# Side-chain swaps in a minibinder against a DUF2059 domain protein

The target is a DUF2059 domain-containing protein from Alteromonadales, possibly one domain of it: MKKLLLSLVFILSFPANSYADSGVRDSLERMFELTDMQAMIDSSHAQINQMFSQMAKEQNISDEQKVIFEKHRKKLQRMLVESLSWDKIKEPIIEAYSQVYTKAEIDELIVFYESPLGQKMIKKMPELMQVSMQVMQETSMSLIPQMQALQEEFQRELREQEEI

The starting design is a 72-residue minibinder: MLEEAQRMIRMAMKRFREFVEKLRKRVEESGSPPVKAAAQEEAAEASLHLLKVIAAILGQVLLEELKEGRRR

Here is the predicted structure of the unmutated complex.
Amino acid sequence: MKKLLLSLVFILSFPANSYADSGVRDSLERMFELTDMQAMIDSSHAQINQMFSQMAKEQNISDEQKVIFEKHRKKLQRMLVESLSWDKIKEPIIEAYSQVYTKAEIDELIVFYESPLGQKMIKKMPELMQVSMQVMQETSMSLIPQMQALQEEFQRELREQEEI
Amino acid sequence: MLEEAQRMIRMAMKRFREFVEKLRKRVEESGSPPVKAAAQEEAAEASLHLLKVIAAILGQVLLEELKEGRRR
């Protein structure tokens, strides 16, 4: 776990040639405040916990094993929050957005989000995210059995190659 | 397992960067605020999807370690 966490920090810490001036950065921070990016990240972590619970339910494991899984799941969740919270990922996201949008475009988005229609869209965004997340959760959970089948087939092919 | 999970996470990060570049080109081709707002929502959703993919990979590692403990 510690080695995996260090690897995630290394991946996220790739040197960035930040060309964003203070004007673009300030505009992006305002846009993220208007859209409440912090709350969206926090909600995603809550949805990840729900996904972990579903993964355990789909396994035929004992009540004692469920307790052990829950203990380690909480440690994993803590590691994810500490490494991938909004505070930790904001700088890479600012860099990525500055490569997509100019300051003028970001300022146009801010005007839109401050408008009555923009405010209505922001208030509806959690509902739209919930629908999208349900679809993504169902799709992602269907992949786990397929990955397990691939692992079993791979192990079988390795055993057959060793016999020859 | 941990080495395979690291590889999958690096690939997920690569695909996310590729998506951001495609989104940049689409924003350059479109000019209206509603289209740009939709692109911003797509970028936010992609970022949250990446987080969930990483979490799923790590959750699978935990589950596989639990099953390996039983097989010994």
């Amino acid at each position: 776990m510690k080695k995996l966490l260090l690897s995630l920090v290394f991946i996220l810490s790739f040197p960035a040639n930040s060309y964003a001036d203070s004007g673009v950065r300030d505009s992006l921070e305002r846009m993220f405040e208007l859209t409440d990016m912090q709350a969206m990240i926090d909600s995603s972590h809550a949805q990840i916990n729900q996904m972990f619970s579903q993964m355990a339910k789909e396994q035929n494991i004992s009540d004692e094993q469920k307790v052990i899984f829950e203990k380690h799941r909480k440690k994993l969740q803590r590691m994810l929050v500490e490494s991938l919270s909004w505070d930790k990922i904001k700088e890479p996201i600012i860099e990525a957005y500055s490569q997509v949008y100019t300051k003028a475009e970001i300022d146009e988005l801010i005007v839109f989000y401050e408008s009555p229609l923009g405010q209505k869209m922001i208030k509806k965004m959690p509902e739209l995210m919930q629908v999208s997340m349900q679809v993504m959760q169902e799709t992602s959970m269907s992949l786990i059995p397929q990955m397990q089948a691939l692992q079993e087939e791979f192990q079988r092919e390795l055993r057959e190659q060793e016999e020859i | 397992m941990l080495e395979e999970a690291q590889r999958m996470i690096r690939m997920a990060m690569k695909r996310f960067r590729e998506f951001v570049e495609k989104l940049r080109k689409r924003v350059e081709e479109s000019g209206s605020p509603p289209v740009k707002a939709a692109a911003q929502e797509e970028a936010a959703e992609a970022s949250l999807h990446l987080l969930k993919v990483i979490a799923a990979i790590l959750g699978q590692v935990l589950l596989e370690e639990l099953k390996e403990g039983r097989r010994r």

The site is mostly helical and mixes nonpolar, aromatic and charged side chains. The binder's first helix runs past target Q99 and V100, while its second extends from around target F112 to target Q65. All structures and binding outcomes described here come from computational prediction, not measurement. Each round alters the current lead, initially the starting design, and is compared with it.

## Round 1: L62->Y

Binder L62, in the second helix, rests against target H72 and L76. With tyrosine there, predicted affinity decreases, and the swap is dropped. The complex cannot be modelled with confidence, so the idea that the ring is too bulky remains a guess.

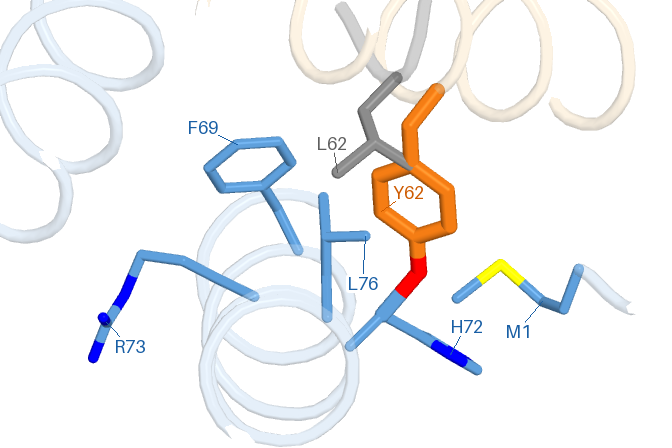
L62->Y near target F69, H72, R73 and L76, with the old side chain gray, the new one orange and target residues blue. These views use one predicted model apiece and draw its polar contacts as dashes; the text goes by what most predictions agree on, which may be fewer bonds.

## Round 2: E64->N

Binder E64, on the same helix, only grazes target Q148 and Q151. Computed binding is essentially unchanged by asparagine, and the current lead stays. N64 finds no lasting partner, and binder E45 and H49 lose contacts with target S132 and M136. The glutamate probably contributes little.

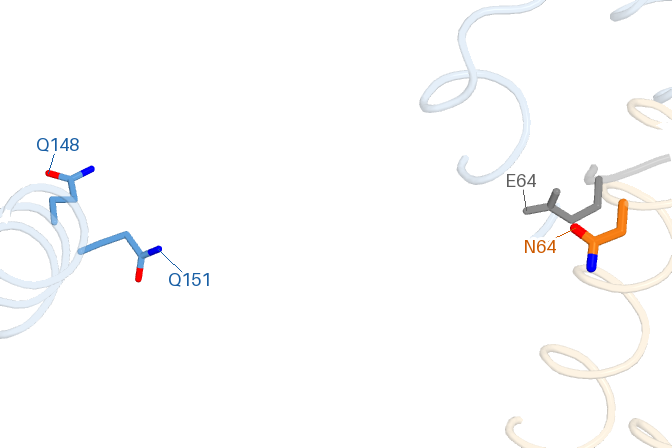
E64->N beside target Q148 and Q151.

## Round 3: V20->L and A43->I

Binder V20, in the first helix, hardly reaches target A96 and V100, while binder A43, in the second, touches target Y97. Predicted affinity increases, and the pair enters the current lead.

L20 now packs against target A96 and V100, and I43 spans target Y97, V100 and Y101. Binder F16 and L23 also join this patch. Larger nonpolar side chains plausibly cover it more fully, although this round cannot divide the credit.

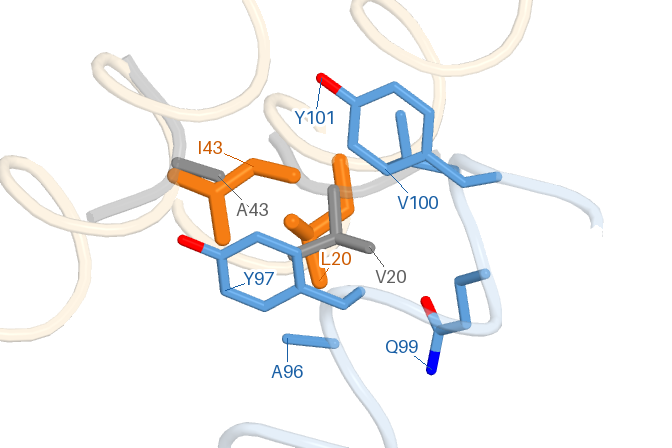
A43->I and V20->L around target A96, Y97, V100 and Y101.

## Round 4: M8->E and E45->D

Binder M8, in the first helix, lies against target M147, and binder E45, in the second, brushes target S132. The predicted effect is neutral, so neither swap is kept. Neither new residue holds a steady contact, which suggests that the original contacts are dispensable here.

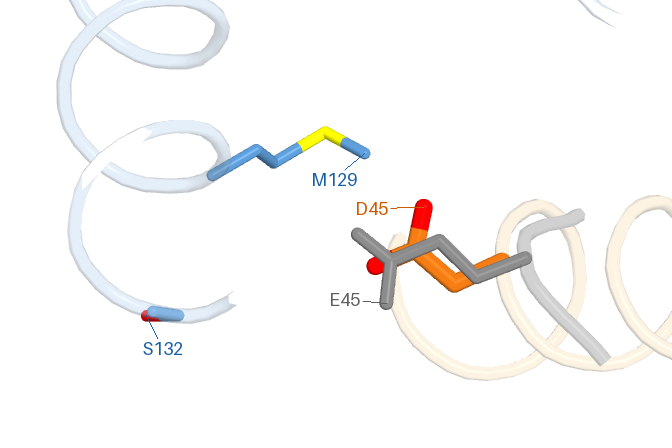
E45->D near target M129 and S132.

## Round 5: Q40->A

Binder Q40, in the second helix, touches target M31, Y97, Y101 and L109. It hydrogen-bonds to target Y97 and Y113 and makes backbone hydrogen bonds with Y97 and Y101. Computed binding goes up with alanine, which is carried forward.

A40 retains the backbone bonds and the packing against target Y101 but gives up the rest. Lost contacts do not explain a gain. Possibly, burying glutamine's polar amide costs more than its hydrogen bonds repay.

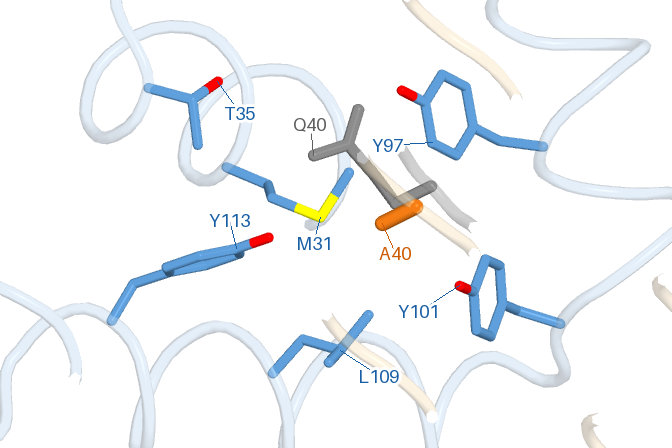
Q40->A among target M31, Y97, Y101, L109 and Y113.

## Round 6: L23->K

In the first helix, binder L23 leans on target V100. Lysine leaves predicted affinity about level and is not adopted. K23 still touches V100, presumably through the hydrocarbon part of its side chain, though binder I43 loses target Y101.

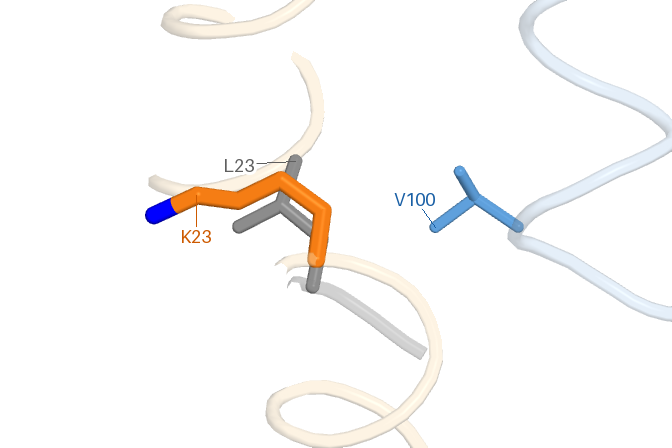
L23->K next to target V100.

## Round 7: R24->F

Neighbouring binder R24 also contacts target V100. The predicted effect of phenylalanine is strongly negative, and arginine stays. F24 touches target Q99 and V100, but three other contacts slip: binder I9 with target I11, F16 with A96, and L20 with V100. A rigid ring may displace the first helix where a flexible side chain can bend aside.

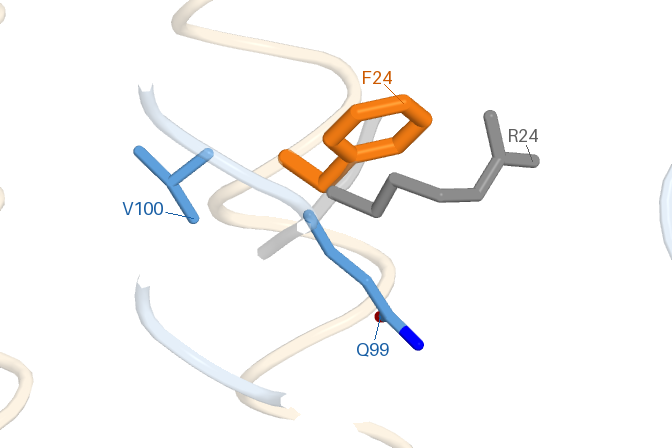
R24->F beside target Q99 and V100.

## Round 8: P33->I

Binder P33, near the beginning of the second helix, sits on target F112. Predicted affinity increases sharply, making the isoleucine variant the current lead.

I33 packs against target E108 as well as F112, and binder R24 gains target Q99, while binder P34 and A37 each lose a contact. Isoleucine probably covers the aromatic ring and the glutamate's nonpolar stem better. Removing proline may also relax the local backbone.

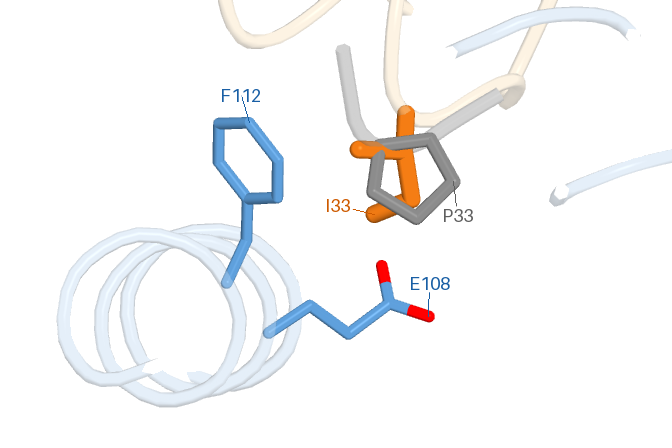
P33->I against target E108 and F112.

## Round 9: K36->F

One turn along, binder K36 packs against target Y101, E105 and L109, with a backbone hydrogen bond to Y101 and a salt bridge to E108. Computed binding goes down steeply, and the swap is discarded.

F36 preserves the packing and backbone bond but cannot form the salt bridge. Binder A44 also loses its backbone bond to target Y97. The likely lesson is that this acidic patch needs a positive partner.

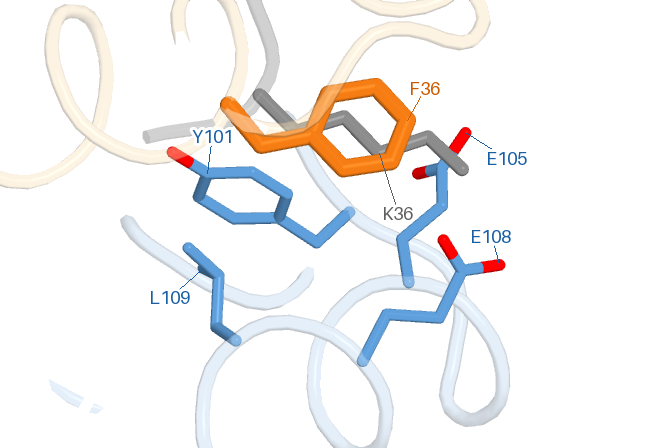
K36->F among target Y101, E105, E108 and L109.

## Round 10: P34->M

Binder P34, early in the second helix, has no persistent target contact. Methionine makes no appreciable difference to predicted affinity, so proline remains. M34 reaches target F112, and binder I33 gains target L109. Extra contact may add little because I33 already covers that ring.

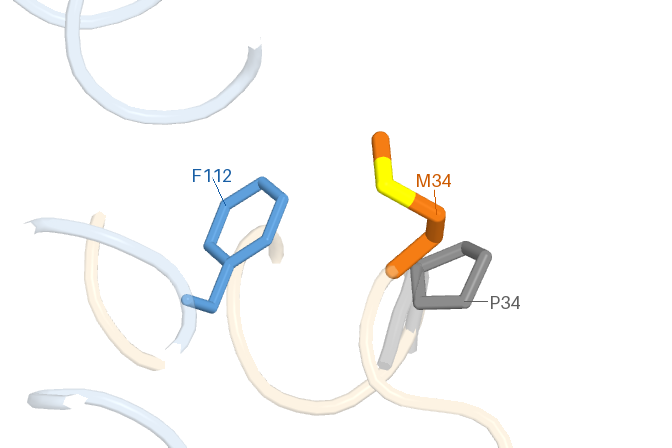
P34->M near target F112, with the old binder laid onto the new pose.

## Round 11: L62->Q

In the current lead, binder L62 nestles against target F69, H72 and R73. With glutamine the predicted effect is negative, and leucine is retained. Q62 leaves these partners for target M1, while binder L58 and L66 lose target L76 and Q65. Taken with the tyrosine result, this suggests a preference for a medium-sized, nonpolar side chain.

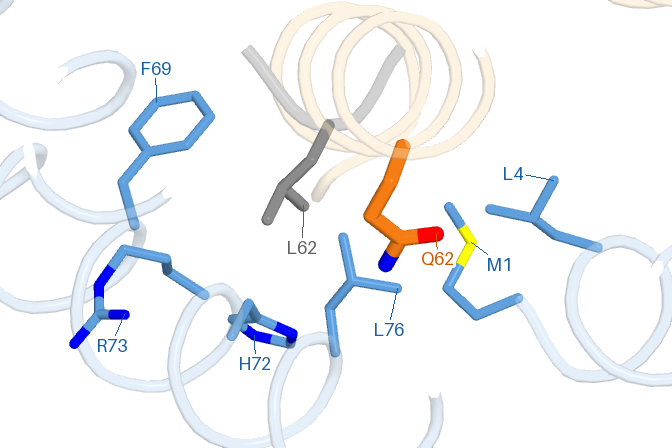
L62->Q near target M1, F69, H72 and R73.

## Round 12: I43->A

Binder I43 bridges target Y97, V100 and Y101. Restoring the original alanine decreases predicted affinity substantially, so isoleucine stays. A43 touches only Y97, apparently being too short to cover the patch. This reversal isolates one swap from round 3 and supports the value of I43, while leaving that of L20 open.

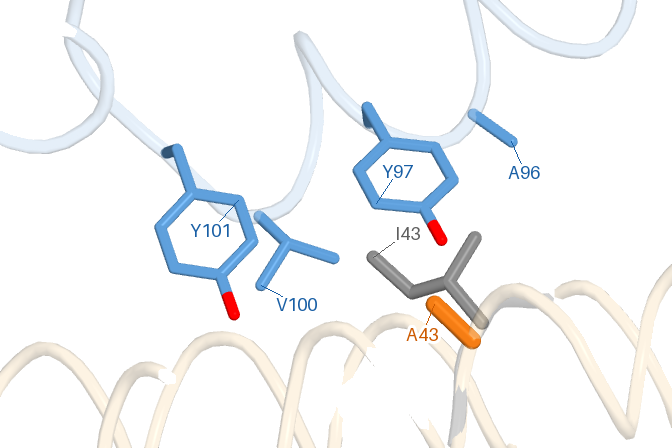
I43->A beside target Y97, V100 and Y101.

## Round 13: R24->K and S47->I

Binder R24 touches target Q99 and V100, and binder S47, midway along the second helix, barely meets target I93. Computed binding goes up, and both swaps pass into the current lead.

K24 keeps only V100, whereas I47 packs against I93. Binder M1 and E41 gain target Q151 and M121, and I43 loses Y101. The new isoleucine pairing is a plausible cause, with lysine preserving flexibility and charge, but neither swap is tested alone.

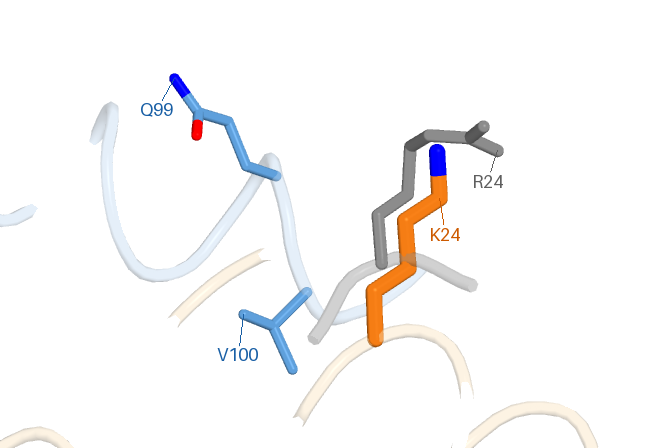
R24->K beside target Q99 and V100.

## Round 14: A56->M and G59->S

Further along the second helix, binder A56 touches target M51, and binder G59 skims target F52, M55 and L76. Predicted affinity holds roughly steady, and the pair is set aside. M56 keeps the same partner, and S59 packs against F52 and M55. Losses between binder M1 and target Q151, and binder I57 and target M147, may offset any benefit.

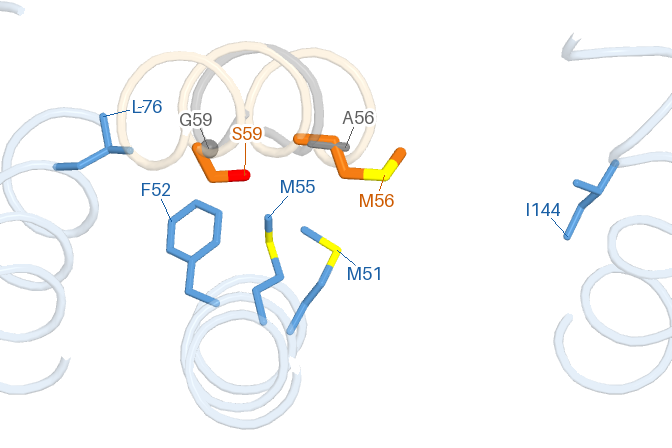
G59->S and A56->M near target M51, F52, M55 and L76.

## Round 15: L20->Q and A55->V

Binder L20 covers target A96 and V100, while binder A55, in the second helix, fits against target I48 and F52. The predicted effect is markedly negative, and neither swap survives.

Q20 trades its packing for a hydrogen bond to the backbone of target A96. V55 adds target L80, and binder K36 loses a salt bridge with target E105. A polar residue on a nonpolar patch could be responsible, as could crowding by valine, and the two cannot be separated here.

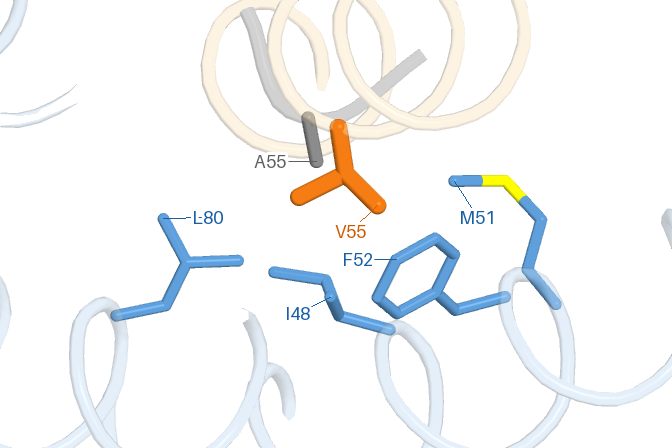
A55->V among target I48, F52 and L80.

## Round 16: K52->I

Binder K52, in the second helix, hydrogen-bonds to target Q47 and packs against Q47 and M136. Predicted affinity increases with isoleucine, which joins the current lead.

I52 gives up the hydrogen bond but touches target Q47, M133, M136 and Q137. Nearby, binder H49 gains hydrogen bonds to target S132, although some contacts elsewhere are lost. The methionine-lined surface probably suits a branched hydrocarbon better than a charge.

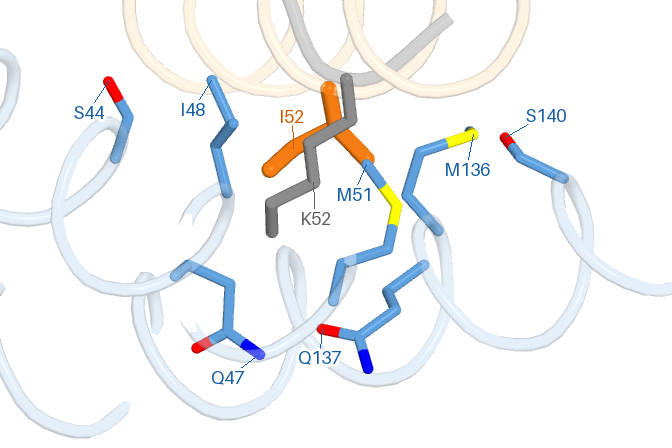
K52->I near target Q47, M136 and Q137.

## Round 17: R17->D and L66->D

Binder R17, in the first helix, scarcely touches target F14. Binder L66, late in the second, lies against target Q65, I68 and F69. Computed binding barely moves, and the current lead stands. D17 has no stable partner, while D66 keeps F69 and hydrogen-bonds to target H72. That bond, with new packing by binder M8 and L62, may compensate for the lost leucine contacts.

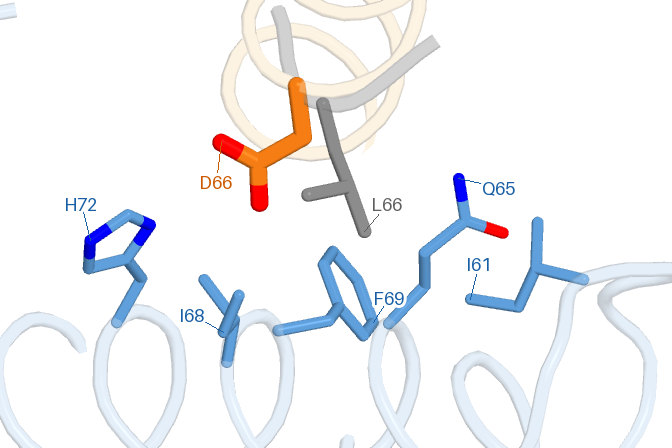
L66->D near target Q65, I68, F69 and H72.

## The resulting design

The best design is the one from round 16, carrying V20->L, R24->K, P33->I, Q40->A, A43->I, S47->I and K52->I. Its interface is modelled with confidence, and its predicted affinity is far above that of the start.

Its sequence is: MLEEAQRMIRMAMKRFREFLEKLKKRVEESGSIPVKAAAAEEIAEAILHLLIVIAAILGQVLLEELKEGRRR

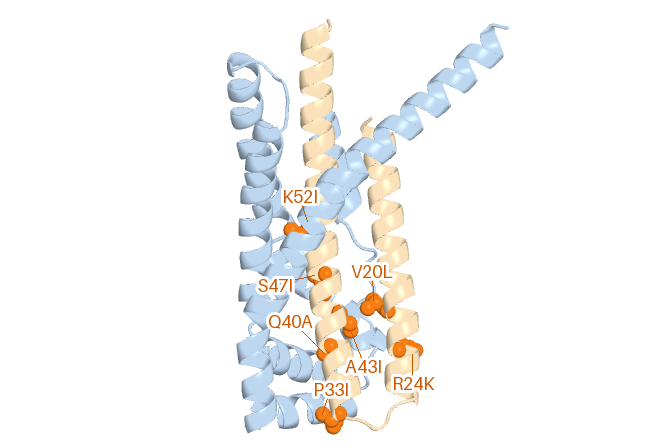
The whole final complex, with the target pale blue, the binder pale orange and the side chains that differ from the start as orange spheres.

## What the target wants from a binder

The predictions favor aliphatic side chains at several points along the second helix. The clearest cases are binder I33 on target E108 and F112, I43 on target Y97 and V100, I52 against target M133 and M136, and L62 beside target F69, H72 and R73. Binder L20 on target A96 and V100, and I47 on target I93, fit this pattern but are tested only alongside other swaps.

They also favor a small residue at binder position 40, a positive charge at 36 facing target E105 and E108, and a flexible, basic residue at 24. The swaps tried at positions 8, 17, 23, 34, 45, 56, 59, 64 and 66 leave computed binding much the same.

The predictions argue against phenylalanine at binder positions 24 or 36, tyrosine or glutamine at 62, alanine at 43, and Q20 combined with V55. Added contacts alone do not reliably raise predicted affinity, and size and polarity appear to need matching to each patch of the target.